# Tuning a Minibinder Against a (2Fe-2S)-Binding Protein

Our target was a (2Fe-2S)-binding protein, or possibly one domain of it: MPLVDIDGVGTIEVTHGRRLVLGIEDAGIDILHRCGGNARCATCRVEVIGGEPTPITEAEERRLAELTAREATSRLSCQIRVVDDLTVVVRRRLSHNPELGDAGPRPIEWPADRELPPVEDDD

Our starting design was a 69-residue minibinder: PPNRPLTREEFEREAQRILQRIKDEYGTDDDLMLHYIIINAYLEAVEANRVDLLERYAYERFERWRRRQ

Computed backbone of the complex, before any changes:
Amino acid sequence: MPLVDIDGVGTIEVTHGRRLVLGIEDAGIDILHRCGGNARCATCRVEVIGGEPTPITEAEERRLAELTAREATSRLSCQIRVVDDLTVVVRRRLSHNPELGDAGPRPIEWPADRELPPVEDDD
Amino acid sequence: PPNRPLTREEFEREAQRILQRIKDEYGTDDDLMLHYIIINAYLEAVEANRVDLLERYAYERFERWRRRQ
């Protein structure tokens, strides 16, 4: 069972292959996900400061490239499947930004054997 | 806008104003994507303690998105 250390908060257990954004939310951490986990926003942004997450997706790269202050650690938690231990920083939380009203639609579960969706492009 | 996190009413008003200005200037009609662009610009402005520059952040982020289309 992979362990995810949420820096400054605590350690959570996440089922192998589960989307990181869902593991964080189900542990009671109010991470933002305004697009519903579809790599169309960056509100589910985390910094992965320990461990090796699954590879960056093409849709994720497009959204991260639009950030003003992107770091080498920056990832979208909706695009990570948890397959090994990680340490992450979650700054984008509803409680820190209550003016947004809600965290957004709950991302759908991806079964462990599901391939990630193809990257949407400008075709 | 003031240089502090906005209230819900302030955020909704500023977000709609900026969205409408971008639509007027560029003819873009993907309102949902513009909304995501503005929300992310807002969060970056909050993190930088420069909410007073929200509109600038939104235009810069919109331009990056537009160049990749």

Every structure and outcome I describe was predicted by computation, and none was measured in an assay.

Let me begin with the site, which was built mostly from loops. The binder's second helix lay across the target's Arg34 to Thr43 stretch and reached target Arg92, Leu67, Thr68 and Ala69. Its first helix met target Glu99 and Leu100, and its third met the target helix carrying Arg62 and Glu66. Each mutant was made from, and compared with, the current lead, initially the starting design.

## Around the target's Arg62 and Arg40

R68F left predicted binding essentially unchanged. Arg68, near the end of the binder's third helix, had rested against target Arg62, whereas the phenylalanine found no lasting partner. That contact apparently contributed little.

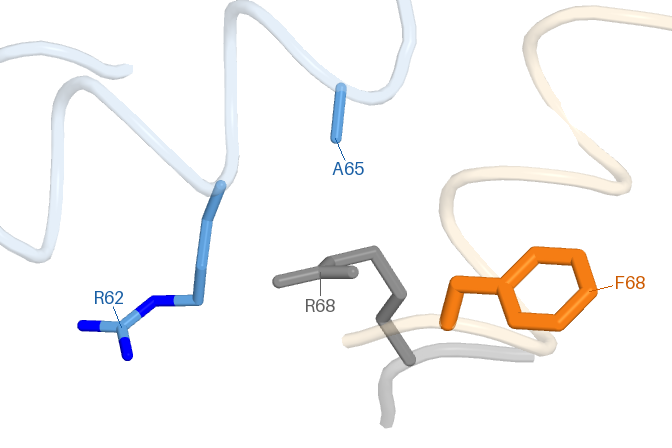
R68F is shown near target Arg62 and Ala65, with the old side chain gray, the new one orange and target residues blue. The close-ups each come from a single predicted structure, whose polar contacts are dashed; the discussion ignores those that don't recur across predictions.

With M33E, predicted binding was reduced. Met33, in the binder's second helix, had lain against target Arg40 and Arg63. Glutamate formed a salt bridge with that Arg40, but also brought its negative charge close to target Glu66. Repulsion and lost packing probably outweighed the new ion pair.

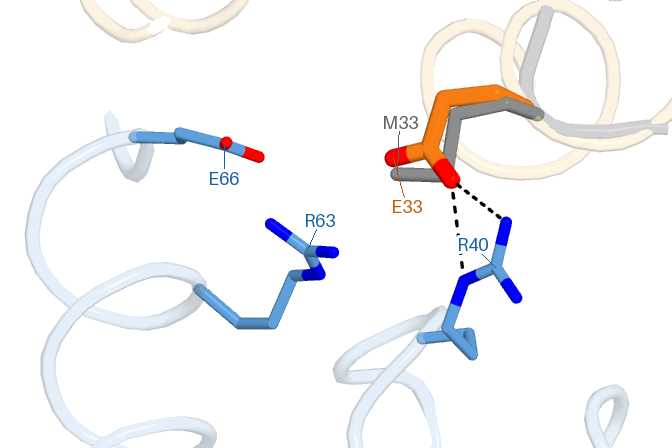
M33E is shown with target Arg40, Arg63 and Glu66.

M33Q/R64K improved predicted binding and became the current lead. Binder Gln33 hydrogen-bonded to target Arg40, including its backbone, plausibly satisfying that residue without glutamate's charge conflict. On the binder's third helix, Lys64 still touched target Glu66 but gave up the arginine's hydrogen bonds to the Glu66 backbone and target Thr68. Because the mutations came together, I cannot credit either alone.

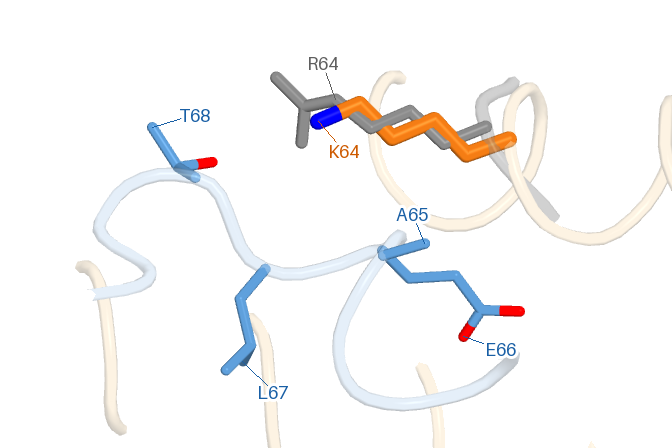
R64K is shown with target Ala65, Glu66, Leu67 and Thr68.

## Along the second helix and at the binder's ends

Y42F reduced predicted binding. Binder Tyr42 had hydrogen-bonded to target Glu99 while lying against both Glu99 and Leu100. Phenylalanine, lacking the hydroxyl, kept only the packing with Glu99. The hydroxyl probably helped seat the ring, and new contacts from binder Arg8 and Arg68 did not compensate.

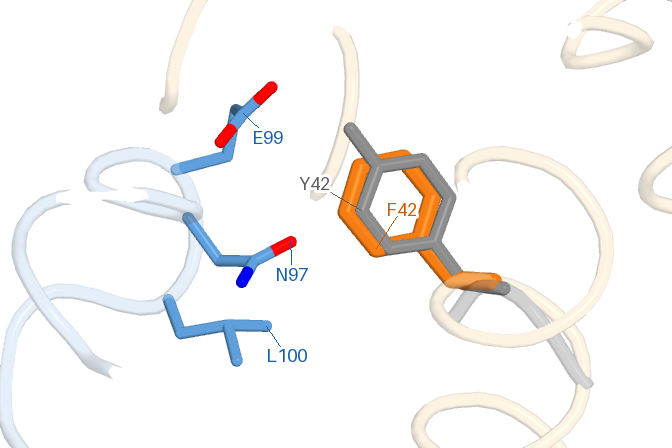
Y42F is shown with target Asn97, Glu99 and Leu100.

Predicted binding improved with N40D, which joined M33Q/R64K in the current lead. Binder Asn40 had touched target Ala42 and hydrogen-bonded to target Arg92. Aspartate, almost the same size, made a salt bridge with Arg92, nestled against target Cys41 and Ala42, and hydrogen-bonded to the target backbone at Ala42 and Thr43. Backbone NH groups and a nearby arginine make a natural home for a carboxylate, which likely explained the gain. Binder Arg61 also picked up a hydrogen bond to the backbone of target Arg63.

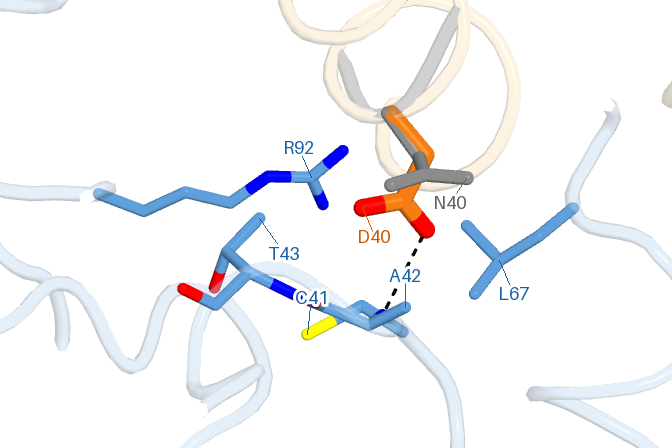
N40D is shown with target Cys41, Ala42, Thr43 and Arg92.

L32Q made no appreciable difference to predicted binding. Leu32, early in the binder's second helix, had only grazed target Arg40, and glutamine made no persistent contact, so there seemed to be little at stake.

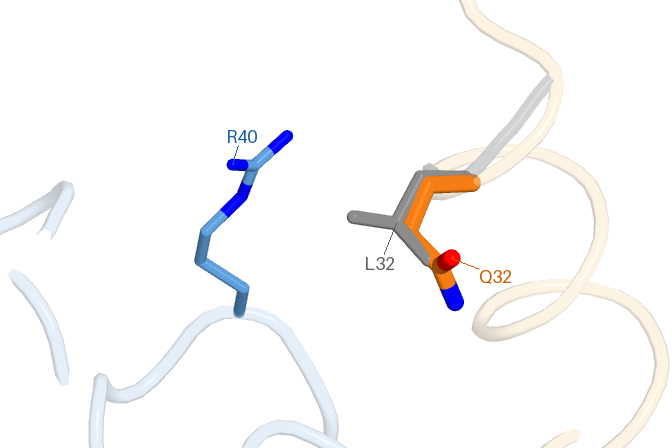
L32Q is shown with target Arg40.

L6Y/R68M sharply reduced predicted binding. Binder Leu6, in a loop, had brushed target Glu99, and binder Arg68 had brushed target Arg62 and Ala65; neither replacement engaged the target. Elsewhere, binder Arg8 gained polar contacts, while binder Phe11 and Ile39 lost their hold on target Leu100. That suggested a shifted fit, though the faint contacts at the mutated positions did not explain so large a loss.

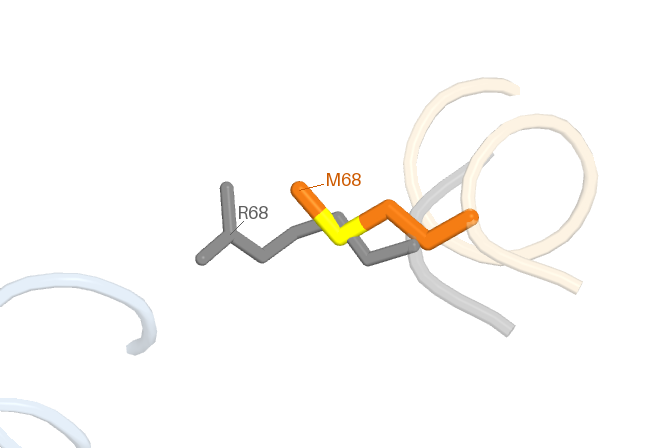
R68M is shown with the old binder laid onto the new pose and no target residue close enough to draw.

## Near the target's Thr68

For Y42L/E44D, predicted binding was reduced. Binder Leu42 lost the tyrosine's contacts with target Glu99 and Leu100. Binder Glu44, also on the second helix, had lain against target Leu67 and Thr68, hydrogen-bonding to Thr68 and to the target backbone at Thr68 and Ala69. The shorter aspartate paired with target Arg92 instead. Either mutation could have contributed.

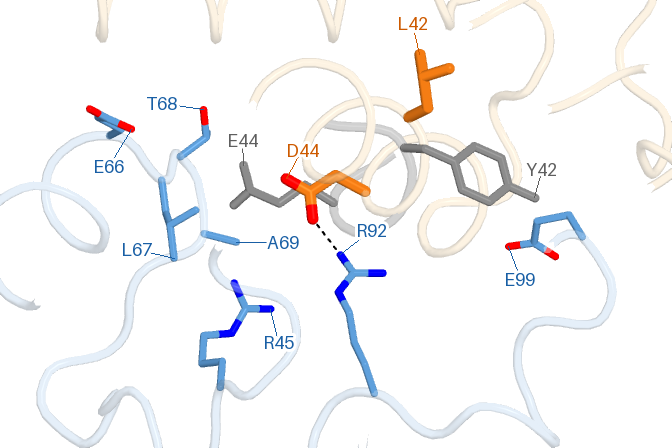
Y42L/E44D is shown with target residues including Thr68, Ala69, Arg92 and Glu99.

I22L/E44D left predicted binding about where it was, so the current lead stayed. Position 22, in the binder's first helix, made no lasting target contact with either side chain. Binder Asp44 again paired with target Arg92, but this time kept a hydrogen bond to target Thr68. A shorter acid thus seemed tolerable, which pointed toward the loss of binder Tyr42 as the previous mutant's problem.

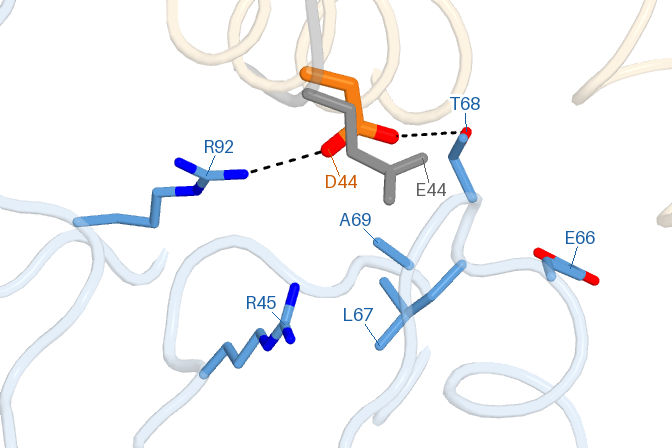
E44D is shown with target Leu67, Thr68, Ala69 and Arg92.

Predicted binding was effectively unchanged by E60I. Neither glutamate nor isoleucine at this position in the binder's third helix held on to the target, which probably explained why exchanging a charge for a hydrophobic group mattered so little.

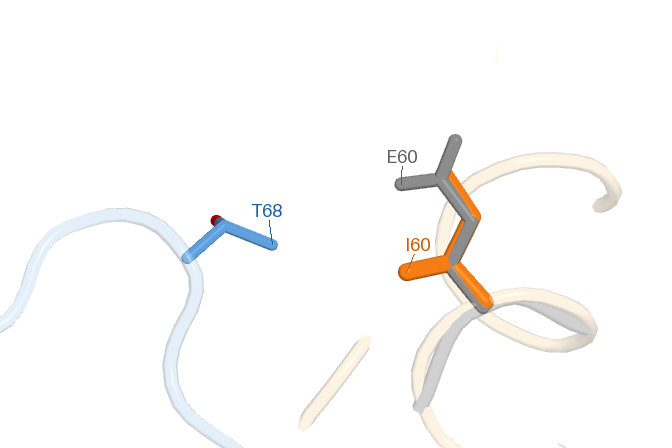
E60I is shown with target Thr68.

## Around the target's Ala42 and Leu100

D40L/E47D reduced predicted binding. Binder Asp47 preserved the glutamate's salt bridge with target Arg92. Binder Leu40 touched target Ala42 and Leu67, but could supply neither the aspartate's hydrogen bonds nor its charge, and binder Leu43 and Glu44 lost contacts too. I suspect position 40, although this pair did not isolate it.

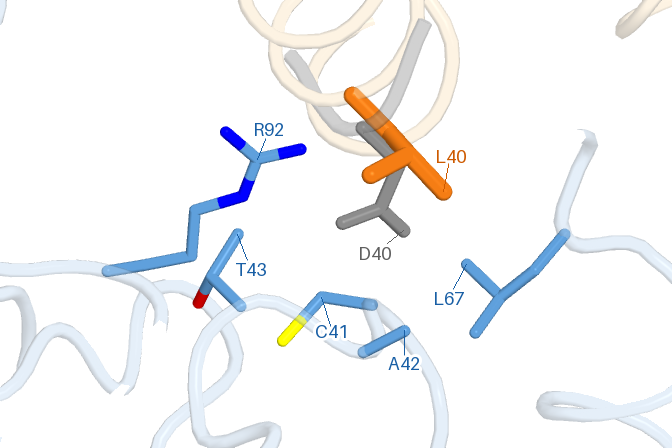
D40L is shown with target Ala42, Thr43, Leu67 and Arg92.

With F11W/Y59R, predicted binding held roughly steady. Trp11, on the binder's first helix, covered target Glu99 and Leu100 as phenylalanine had, and binder position 59 stayed out of contact. The larger ring found no additional partner, and binder Ile39 parted from target Leu100 at no evident cost.

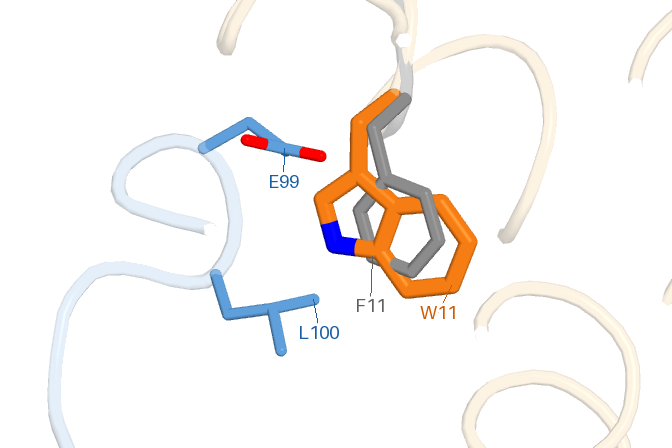
F11W is shown with target Glu99 and Leu100.

D40M, a single mutation, reduced predicted binding. Methionine settled against target Ala42 and Thr43, without the hydrogen bonds to their backbone or the salt bridge to target Arg92. Binder Glu44 again lost contact with target Leu67 and Ala69. Even a flexible hydrophobic side chain seemed a poor substitute for a carboxylate here.

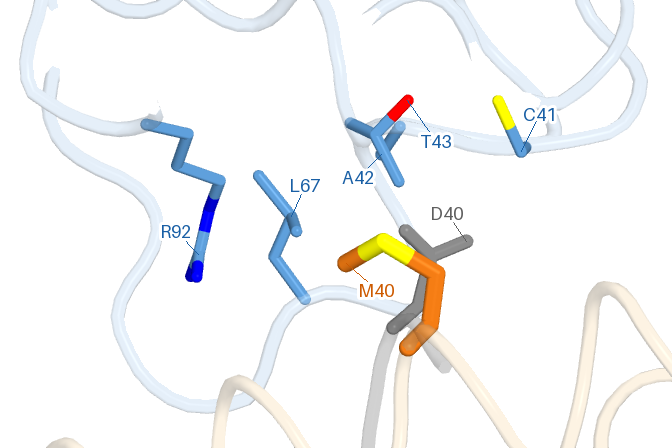
D40M is shown with target Cys41, Ala42, Thr43 and Arg92.

## Between the target's Arg92 and Ala69

Predicted binding was greatly reduced by L43I/E44V. Binder Leu43 had fitted among target Leu32, Thr43, Arg92 and Asn97; isoleucine, branching closer to the backbone, reached only Thr43 and Arg92. Binder Val44 lost the glutamate's grip on the target's Leu67 to Ala69 loop and merely skimmed Arg92. Binder Asp40 also lost its salt bridge. Packing and hydrogen bonding suffered together, so I cannot divide the blame.

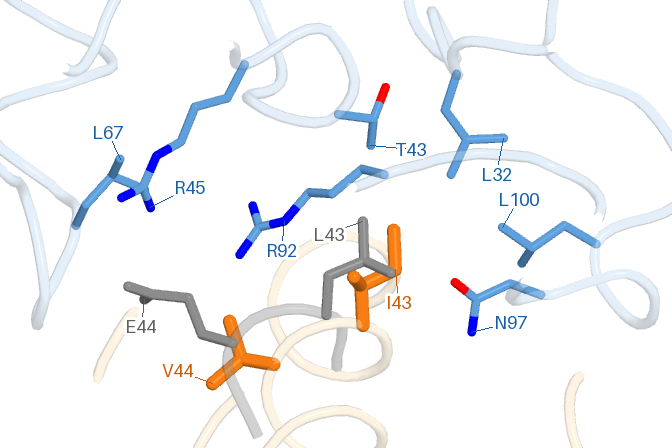
L43I/E44V is shown with target residues including Leu32, Thr43, Leu67, Arg92 and Asn97.

The charge reversal E44R reduced predicted binding. Arginine still hydrogen-bonded to target Thr68 and touched target Ala69, but the bonds to their backbone disappeared. That made chemical sense, since an arginine side chain donates hydrogen bonds and cannot accept them from backbone NH groups. Binder Asp40 also loosened its hold on target Cys41 and Ala42.

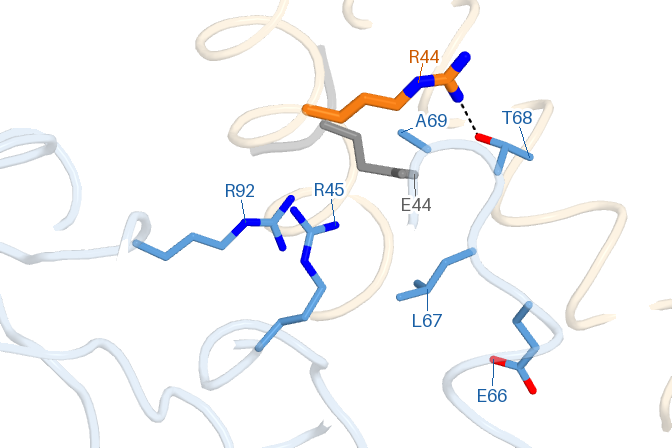
E44R is shown with target Arg45, Thr68, Ala69 and Arg92.

E44F brought a large reduction in predicted binding. The ring made only glancing contact with target Arg92 and offered no hydrogen bonds to the target's Thr68 loop. Binder Asp40 also lost its bonds to target Arg92 and the target Thr43 backbone. Notice how changing either of these binder acids could disturb the other: they appeared to work as one polar network.

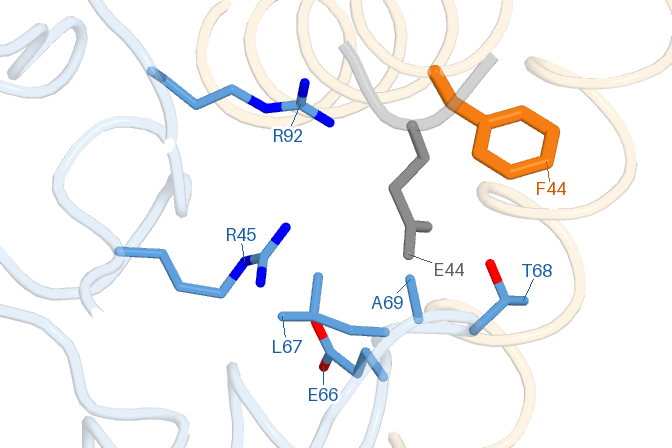
E44F is shown with target Leu67, Thr68, Ala69 and Arg92.

## The target's Glu66 and the neighboring loops

After R61K, predicted binding was much the same. Arg61, on the binder's third helix, had formed a salt bridge with target Glu66 and hydrogen-bonded to the target backbone at Arg63 and Glu66. Lysine retained only the Glu66 backbone bond. The salt bridge between binder Asp40 and target Arg92 went too, suggesting that the aspartate's value did not rest on that ion pair alone.

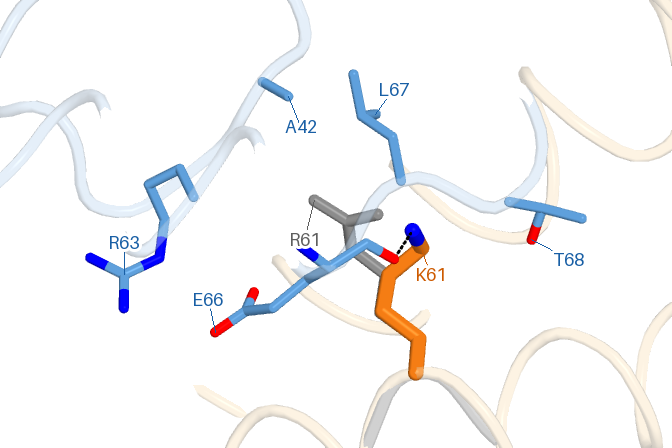
R61K is shown with target Arg63, Glu66, Leu67 and Thr68.

E44N/W65D reduced predicted binding severely. Binder Asn44 hydrogen-bonded to target Arg92 in place of the target's Thr68 loop. On the binder's third helix, Trp65 had leaned on target Glu66; aspartate stayed in contact but set one negative charge beside another. Lost anchoring and added repulsion may both have contributed.

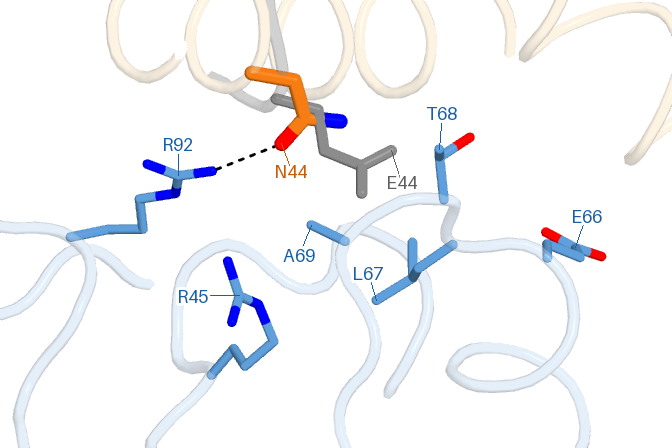
E44N is shown with target Glu66, Thr68, Ala69 and Arg92.

With D40N/E44S, predicted binding was strongly reduced. Binder Asn40 went back to touching target Ala42 and hydrogen-bonding to target Arg92, and the short binder Ser44 also bonded to Arg92. Both side chains remained polar, yet neither held the target backbone as the acids had. Polarity alone was apparently not enough.

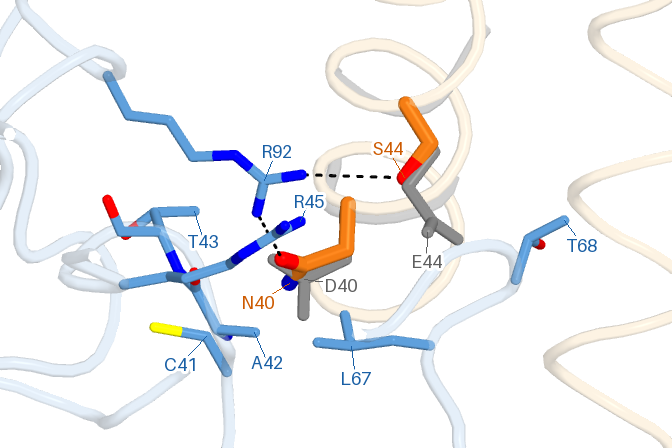
D40N/E44S is shown with target Ala42, Thr43, Thr68 and Arg92.

## The whole interface

The best design overall was M33Q/N40D/R64K. Its predicted binding was greatly improved over the start, and its interface was modelled with confidence.

Here is its sequence: PPNRPLTREEFEREAQRILQRIKDEYGTDDDLQLHYIIIDAYLEAVEANRVDLLERYAYERFEKWRRRQ

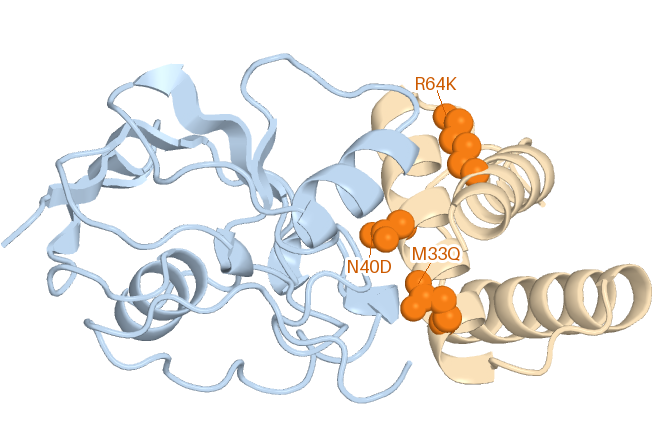
The final complex is shown with the target pale blue, the binder pale orange and the M33Q/N40D/R64K side chains as orange spheres.

So what did this target want? Above all, the predictions favored acids on the binder's second helix: Asp40 against the target's Ala42 and Thr43 backbone and Arg92, and Glu44 against the target's Thr68 and Ala69. Aspartate at 44 was tolerated in one pairing, but every mutant that removed either acid had reduced predicted binding.

Around those anchors, the predictions favored binder Tyr42, with its hydroxyl toward target Glu99. With less certainty, because they were changed in pairs, they favored a neutral, polar Gln33 beside target Arg40, a well-packed Leu43, and Trp65 against target Glu66. Binder positions 32, 60, 61 and 68 each accepted a substitution with little effect.

The predictions argued against hydrophobic side chains at binder positions 40 and 44, a positive charge at 44, removing the hydroxyl at 42, and placing an acid close to target Glu66.